Side-chain swaps in a minibinder directed at a transposase DDE domain-containing protein from Oscillatoriales

Target sequence: MHTYHQIPKWRLEREYLISIARGCGLATCSLKMINAKTWEKPIIFIRTILGNLRRIIIHLSKYRGRVNTDIIAAFEREFFWSSLLSTFWFLKNVIKGKFLAK

Starting binder, 90 residues: EEFERERETLPFDLPDGRFYVYFERIKVNGRYLLIAFFYDEDGRLFAFAWFSSDSEEKIEKFKEKVIELAEKNKKINKKPTHDDIEDLQN

The site was largely helical and presented a hydrophobic surface (target Leu17, Ile20, Cys24, Leu31, Ile72, Phe75, Phe79 and Phe80) bordered by charged residues (target Glu13, Lys32, Asp70 and Glu76). The binder met it mainly with its strands. All structures and outcomes below are model predictions, and none was measured experimentally. Each mutant was built on and compared with the template, the best design up to that point.

1. Leu33Glu + Phe37Leu + Phe48Tyr was predicted to bind far worse than the starting template, and no reliable bound structure emerged. In the template, Leu33 (strand 3) lay against target Ile72 and Phe75, Phe37 (strand 3) against target Ile20 and Cys24, and Phe48 (strand 4) against target Cys24, Leu31 and Phe79. Burying a carboxylate at position 33 was a plausible cause, although the swaps were not separated.

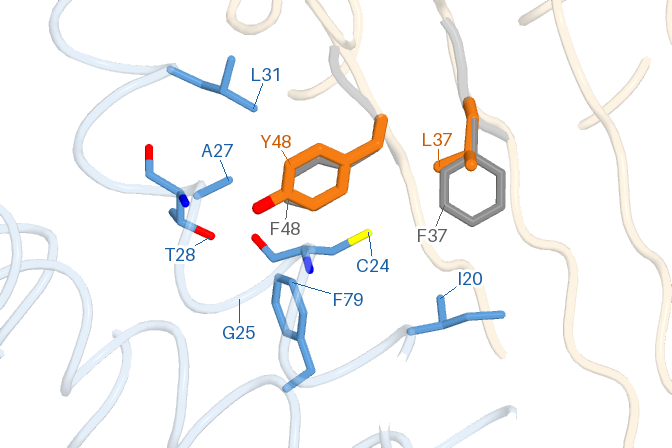
Phe37Leu + Phe48Tyr, laid onto the template's pose near target Ile20, Cys24, Leu31 and Phe79, with old side chains gray, new ones orange and target residues blue. Throughout, dashed lines are the polar contacts of just the one model drawn; the text counts only contacts that most of the models share.

2. The swap Phe37Met was computed to stabilize binding, and this mutant became the template. Methionine kept the contacts with target Ile20 and Cys24. Binder Ile35 now also reached target Ile20, while binder Glu24 stopped packing against target Tyr16. A flexible, unbranched side chain may have fitted this patch more easily than a rigid ring.

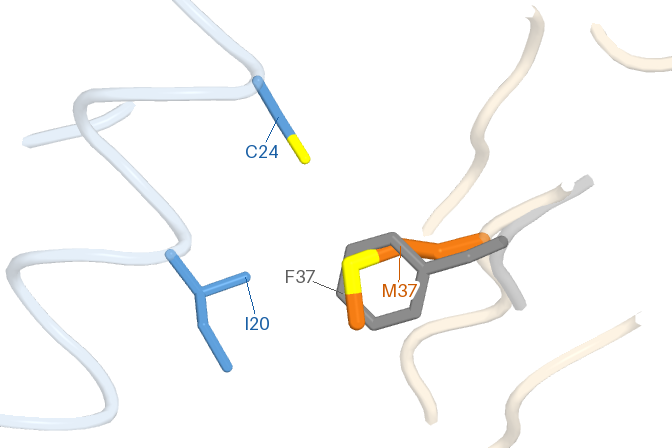
Phe37Met beside target Ile20 and Cys24.

3. For binding to the target, Tyr32Lys + Ala47Lys was predicted to be harmful, and the template was kept. Before and after, binder position 32 (strand 3) only grazed target Ile72, and position 47 (strand 4) only grazed target Leu31. These contacts did not explain the loss.

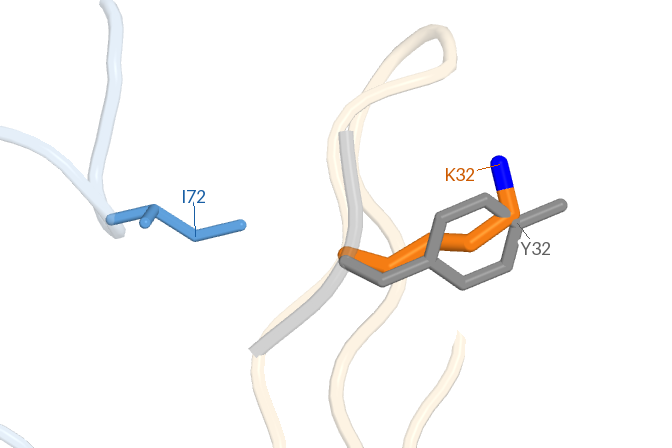
Tyr32Lys in the binder, with target Ile72.

4. Arg7Ile + Asp42Glu + Asp84Glu was predicted to be about equivalent to the template and was not retained. Position 7 (strand 1) gave up a marginal contact with target Tyr16, against which binder Glu24 packed again. Positions 42 (loop) and 84 (helix 2) made no lasting target contact with either acid, consistent with the neutral result.

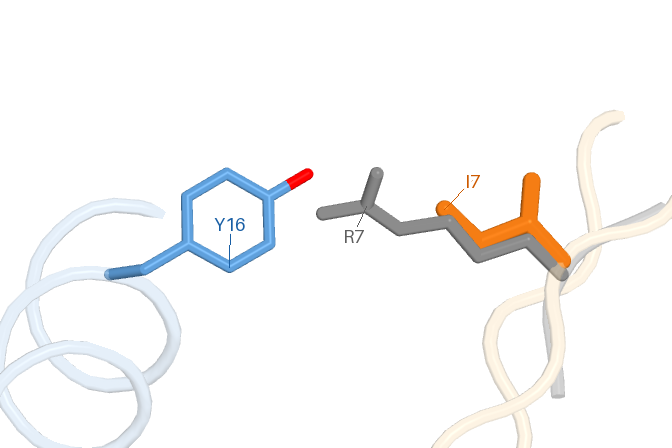
Arg7Ile with target Tyr16.

5. For Arg5Gln + Leu33Val + Ser52Tyr, the computed verdict was strongly destabilizing for binding, and the template stood. Gln5 (strand 1) reduced a salt bridge with target Glu13 to a hydrogen bond, although binder Arg7 took up the pairing. The shorter Val33 kept target Ile72 but lost Phe75. Tyr52 (strand 4) packed against target Ile72 and Glu76 in place of serine's hydrogen bond to Glu76. Binder Arg31 also lost its bonds to target Tyr63 and Glu76, so the damage could have had several sources.

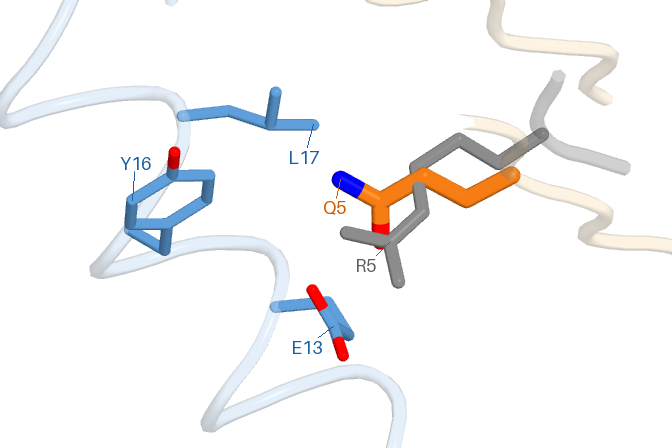
Arg5Gln near target Glu13, Tyr16 and Leu17.

6. For modelled binding, Phe48His was inconsequential, and the template was unchanged. Phenylalanine had touched target Cys24, Thr28, Leu31 and Phe79. Histidine kept Cys24 and Phe79, lost Leu31, and formed hydrogen bonds to Thr28 and the Cys24 backbone. The polar bonds apparently offset the lost hydrophobic packing.

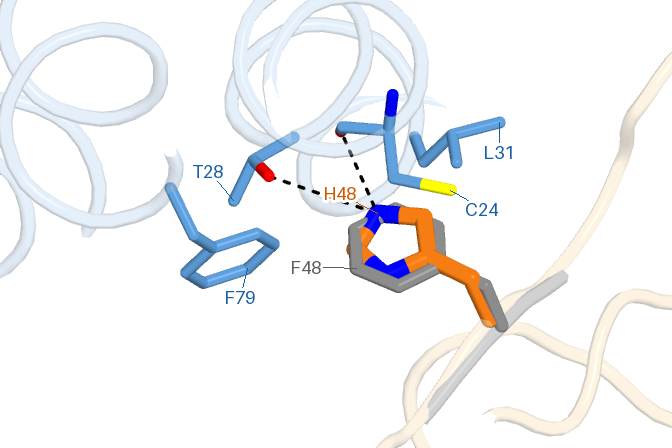
Phe48His among target Cys24, Thr28, Leu31 and Phe79.

7. Glu1Asp was predicted to bind about as well as the template and was not adopted. Neither acid at this terminal loop position held a persistent target contact, so shortening the side chain probably had little to disturb.

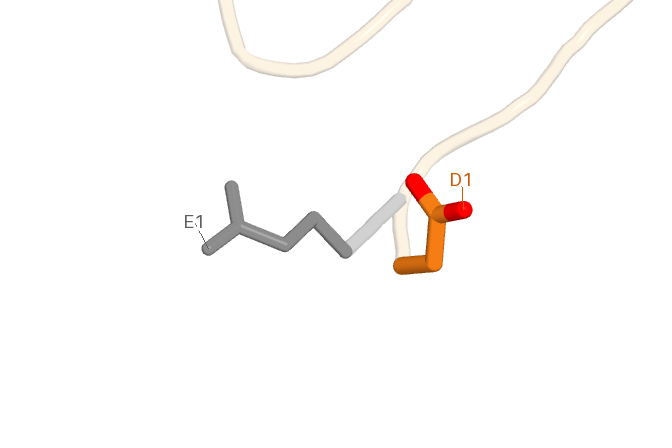
Glu1Asp, with no target residue close enough to be drawn.

8. The combination Leu33Met + Phe46Thr + His82Gly was computed to destabilize binding and was set aside. Met33 kept leucine's partners, target Ile72 and Phe75, and position 46 (strand 4) remained at the fringe of target Leu31. Gly82 (helix 2) gave up most of histidine's packing on that leucine. Binder Ile35 lost target Ile20, while binder Phe3 and Val28 gained target Arg14 and Ile72, respectively. Lost packing or a glycine-weakened helix could have contributed.

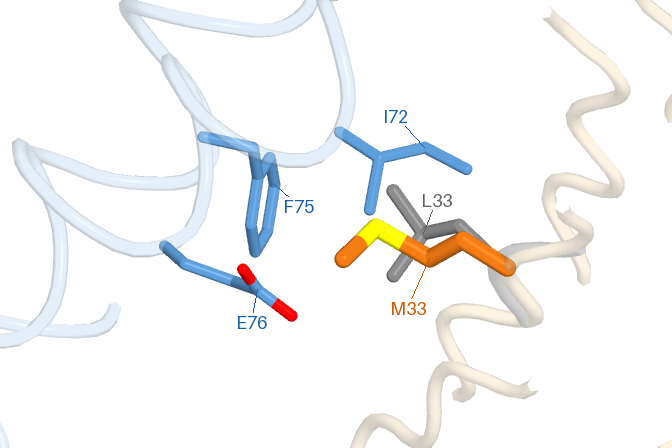
Leu33Met near target Ile72, Phe75 and Glu76.

9. His82Gln was predicted to be inconsequential for binding, leaving the template in place. Glutamine rested on target Leu31 as histidine had, which suggested that this contact did not require a ring.

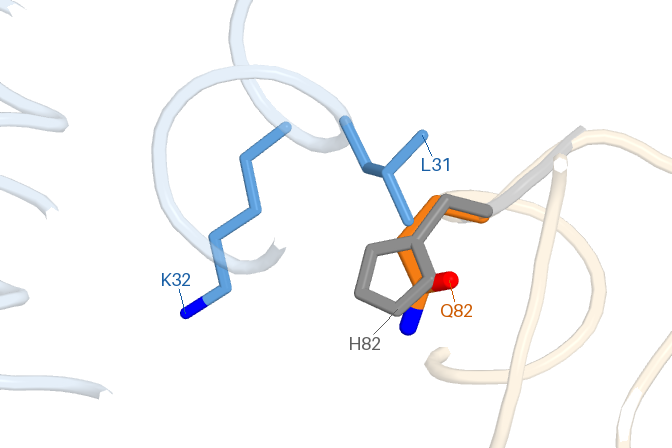
His82Gln near target Leu31 and Lys32.

10. Arg31Gln + His82Tyr was predicted to bind worse than the template and was dropped. Arg31 (strand 3) had formed salt bridges with target Asp70 and Glu76, hydrogen-bonded to Tyr63 and packed against Tyr63 and Ile72. The shorter, uncharged glutamine merely brushed Ile72. Tyr82 kept target Leu31 and added Lys32, so the arginine's removal was the likelier cause.

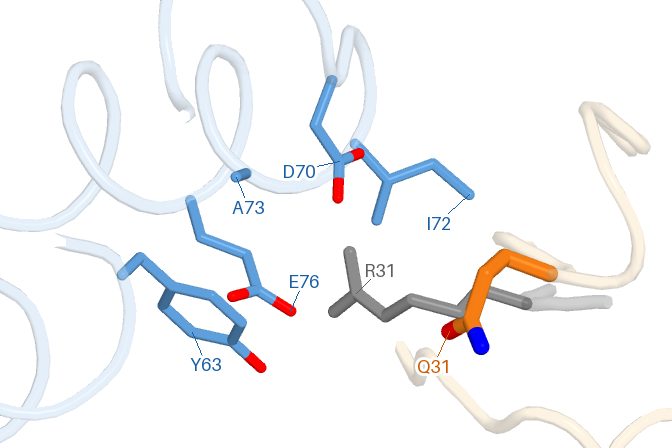
Arg31Gln near target Tyr63, Asp70, Ile72 and Glu76.

11. The change Phe3Tyr + Glu24Phe + Phe48Trp was destabilizing for modelled binding, and the template was retained. Tyr3 (loop) kept target Glu13 but lost Ile71. Phe24 (strand 2) packed against target Tyr16 and Leu17, which glutamate had scarcely reached, and Trp48 kept all of phenylalanine's partners. Binder Ile26 shifted from target Leu17 to Ile72, and binder Met37 lost target Cys24. The added bulk may have displaced neighboring side chains.

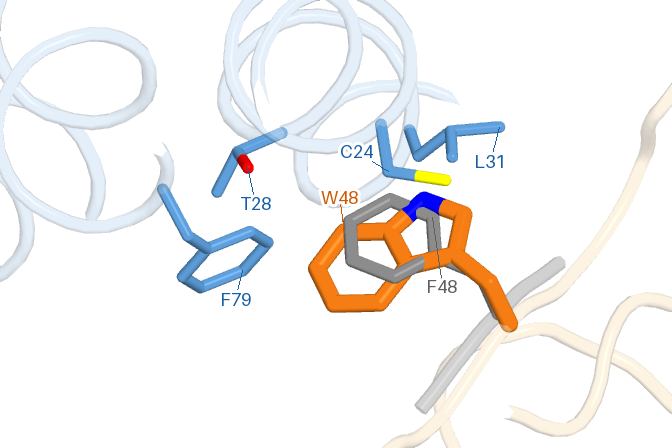
Phe48Trp among target Cys24, Thr28, Leu31 and Phe79.

12. For binding to the target, Leu33Met + Phe48Ile + Trp50Tyr was predicted to be very harmful, and it was not kept. Met33 preserved its contacts, and Tyr50 (strand 4), like tryptophan, touched target Phe75, Glu76, Phe79 and Phe80. Ile48 lost target Thr28 and Leu31. Binder Arg31 lost its salt bridge to target Glu76, and binder Ile35 lost target Ile20. New peripheral contacts, including a salt bridge from binder Glu1 to target Arg14, apparently did not make up for smaller side chains at the center.

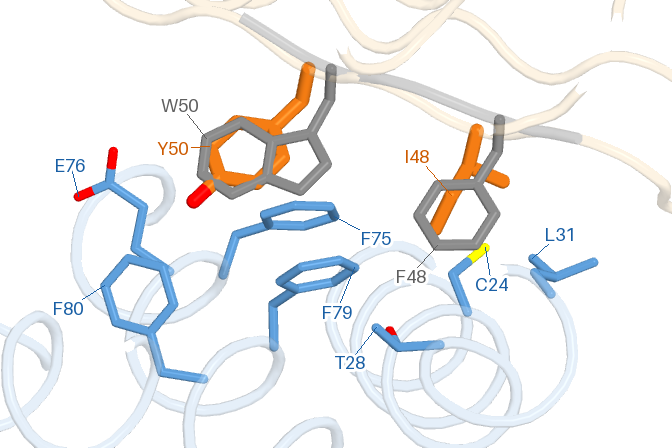
Trp50Tyr + Phe48Ile against target Cys24, Leu31, Phe75, Phe79 and Phe80.

13. Pro11Ala + His82Phe was computed to be roughly equivalent to the template, which was kept. Position 11 (strand 1) had no stable target contact in either form. Phe82 added target Lys32 to the Leu31 contact, as tyrosine had in mutant 10, further suggesting that Arg31Gln had caused the loss there.

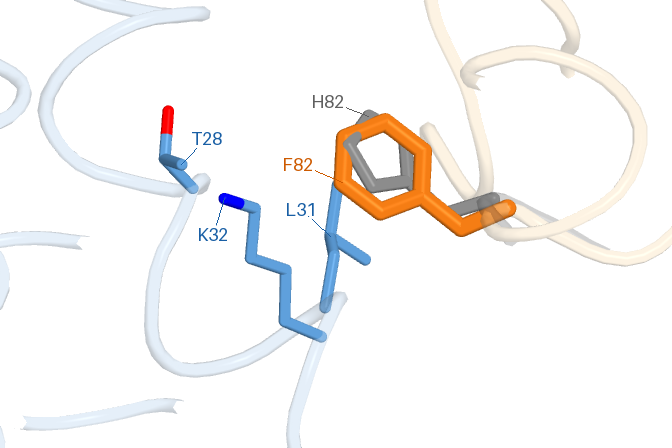
His82Phe near target Thr28, Leu31 and Lys32.

14. For Trp50Gly, the predicted verdict was strongly destabilizing for binding, and the mutant was discarded. Removing the indole abolished this position's packing against target Phe75, Glu76, Phe79 and Phe80, and the salt bridge from binder Arg31 to target Glu76 also disappeared. This single swap pointed to the tryptophan as an anchor on the aromatic patch.

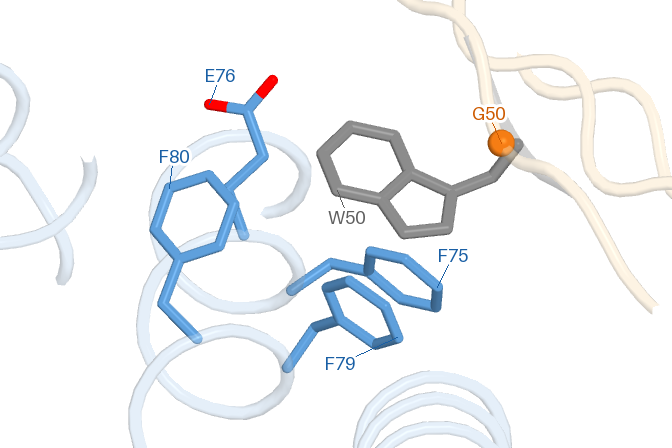
Trp50Gly facing target Phe75, Glu76, Phe79 and Phe80.

15. For modelled binding, Arg7Trp + Leu33Arg + Phe48Val was severely harmful, and the template stood. The complex could not be placed with confidence, so the new contacts were unknown. Arg7 had been marginal, whereas Leu33 and Phe48 had both covered hydrophobic target surface. As in mutant 1, a charge at position 33 was a suspect, here alongside a much smaller residue at 48.

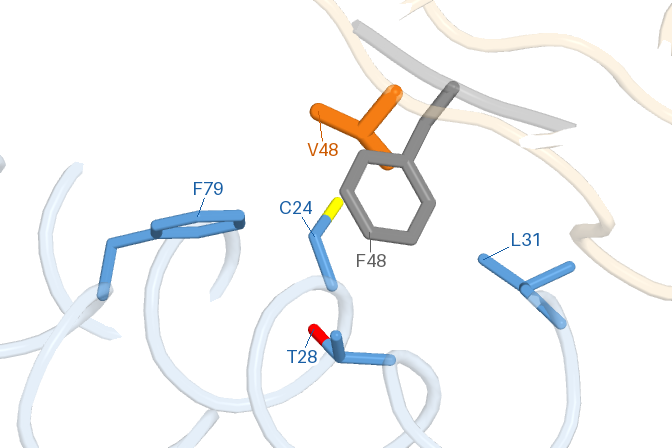
Phe48Val with target Cys24, Thr28, Leu31 and Phe79.

16. Trp50Phe was predicted to bind worse than the template and was not retained. The smaller ring held target Phe75 and Phe79 but no longer reached Glu76 or Phe80, and binder Arg31 again lost its salt bridge to target Glu76. The penalty was milder than with glycine, suggesting that a single ring did part of the indole's work.

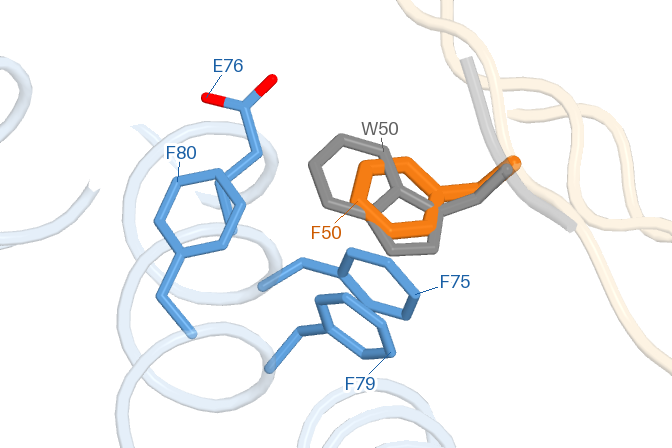
Trp50Phe facing target Phe75, Glu76, Phe79 and Phe80.

17. The combination Ile26Val + Phe48His + Asp83Asn was computed to stabilize binding and became the template. Val26 (strand 2) kept the contact with target Leu17, and His48 again hydrogen-bonded to target Thr28 and the Cys24 backbone. Asn83 (helix 2) just reached target Lys32, where aspartate had made no steady contact, and binder Glu24 regained its packing on target Tyr16. Since Phe48His alone had been neutral, the gain probably required at least one of the other swaps.

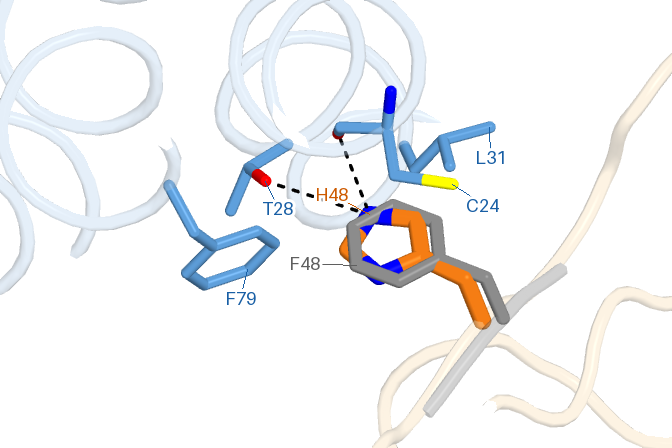
Phe48His among target Cys24, Thr28, Leu31 and Phe79.

18. For binding to the target, Val28Gly + Thr81Tyr was predicted to be beneficial, and both swaps were carried forward. Gly28 (strand 2) gave up most of valine's contact with target Ile72, while Tyr81 (loop) packed against target Asn35, which threonine had only skimmed. Binder Glu1 gained target Thr69, and binder Phe3 gained target Arg14 and Leu17. The binder may have settled differently on the site, but neither swap was tried alone.

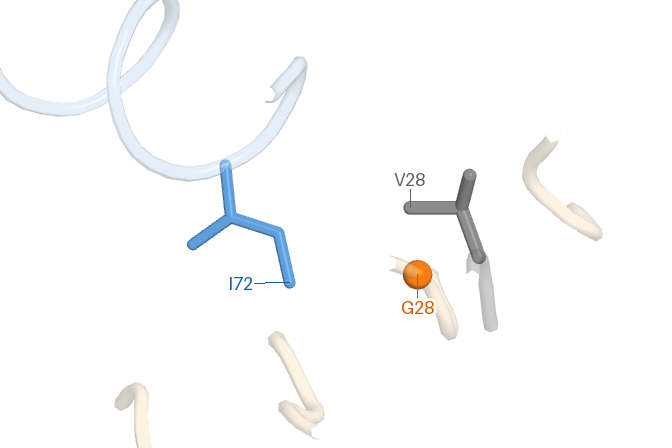
Val28Gly with target Ile72.

Mutant 18 was the best design overall and was predicted to bind far better than the starting binder, with a confidently modelled interface. It carried Ile26Val + Val28Gly + Phe37Met + Phe48His + Thr81Tyr + Asp83Asn.

Final sequence: EEFERERETLPFDLPDGRFYVYFERVKGNGRYLLIAMFYDEDGRLFAHAWFSSDSEEKIEKFKEKVIELAEKNKKINKKPYHNDIEDLQN

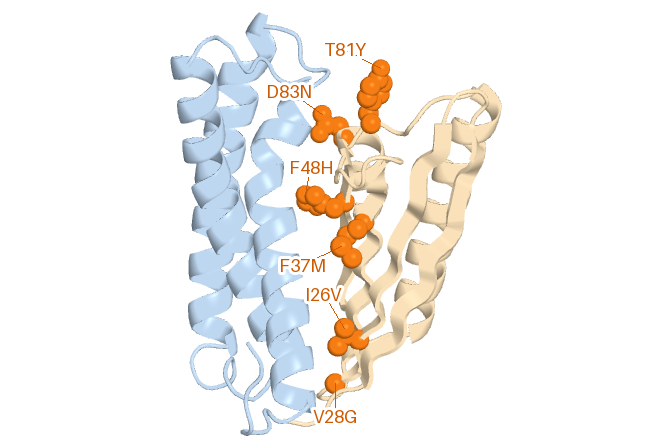
The whole final complex, with the target pale blue, the binder pale orange and the side chains that differ from the start as orange spheres.

The predictions favored a hydrophobic center on binder strands 3 and 4. They called for tryptophan at position 50 over target Phe75, Phe79 and Phe80, and preferred methionine to phenylalanine at 37, against target Ile20 and Cys24. Leucine remained at 33, against target Ile72 and Phe75; every mutant that replaced it fared worse, though always with other swaps present. Position 48 accepted phenylalanine or a hydrogen-bonding histidine.

At the rim, the models favored arginine at binder position 31, bridging target Asp70 and Glu76. The final design also kept binder Arg5 paired with target Glu13, Ser52 with target Glu76 and Glu86 with target Lys32, and it placed binder Tyr81 and Asn83 against target Asn35, although none of these was assessed alone. Position 82 tolerated histidine, glutamine or phenylalanine. The clearest thing to avoid was a smaller residue at 50. On evidence from combined swaps only, the predictions also disfavored a charge at 33, a branched aliphatic residue at 48 and loss of the arginine at 31.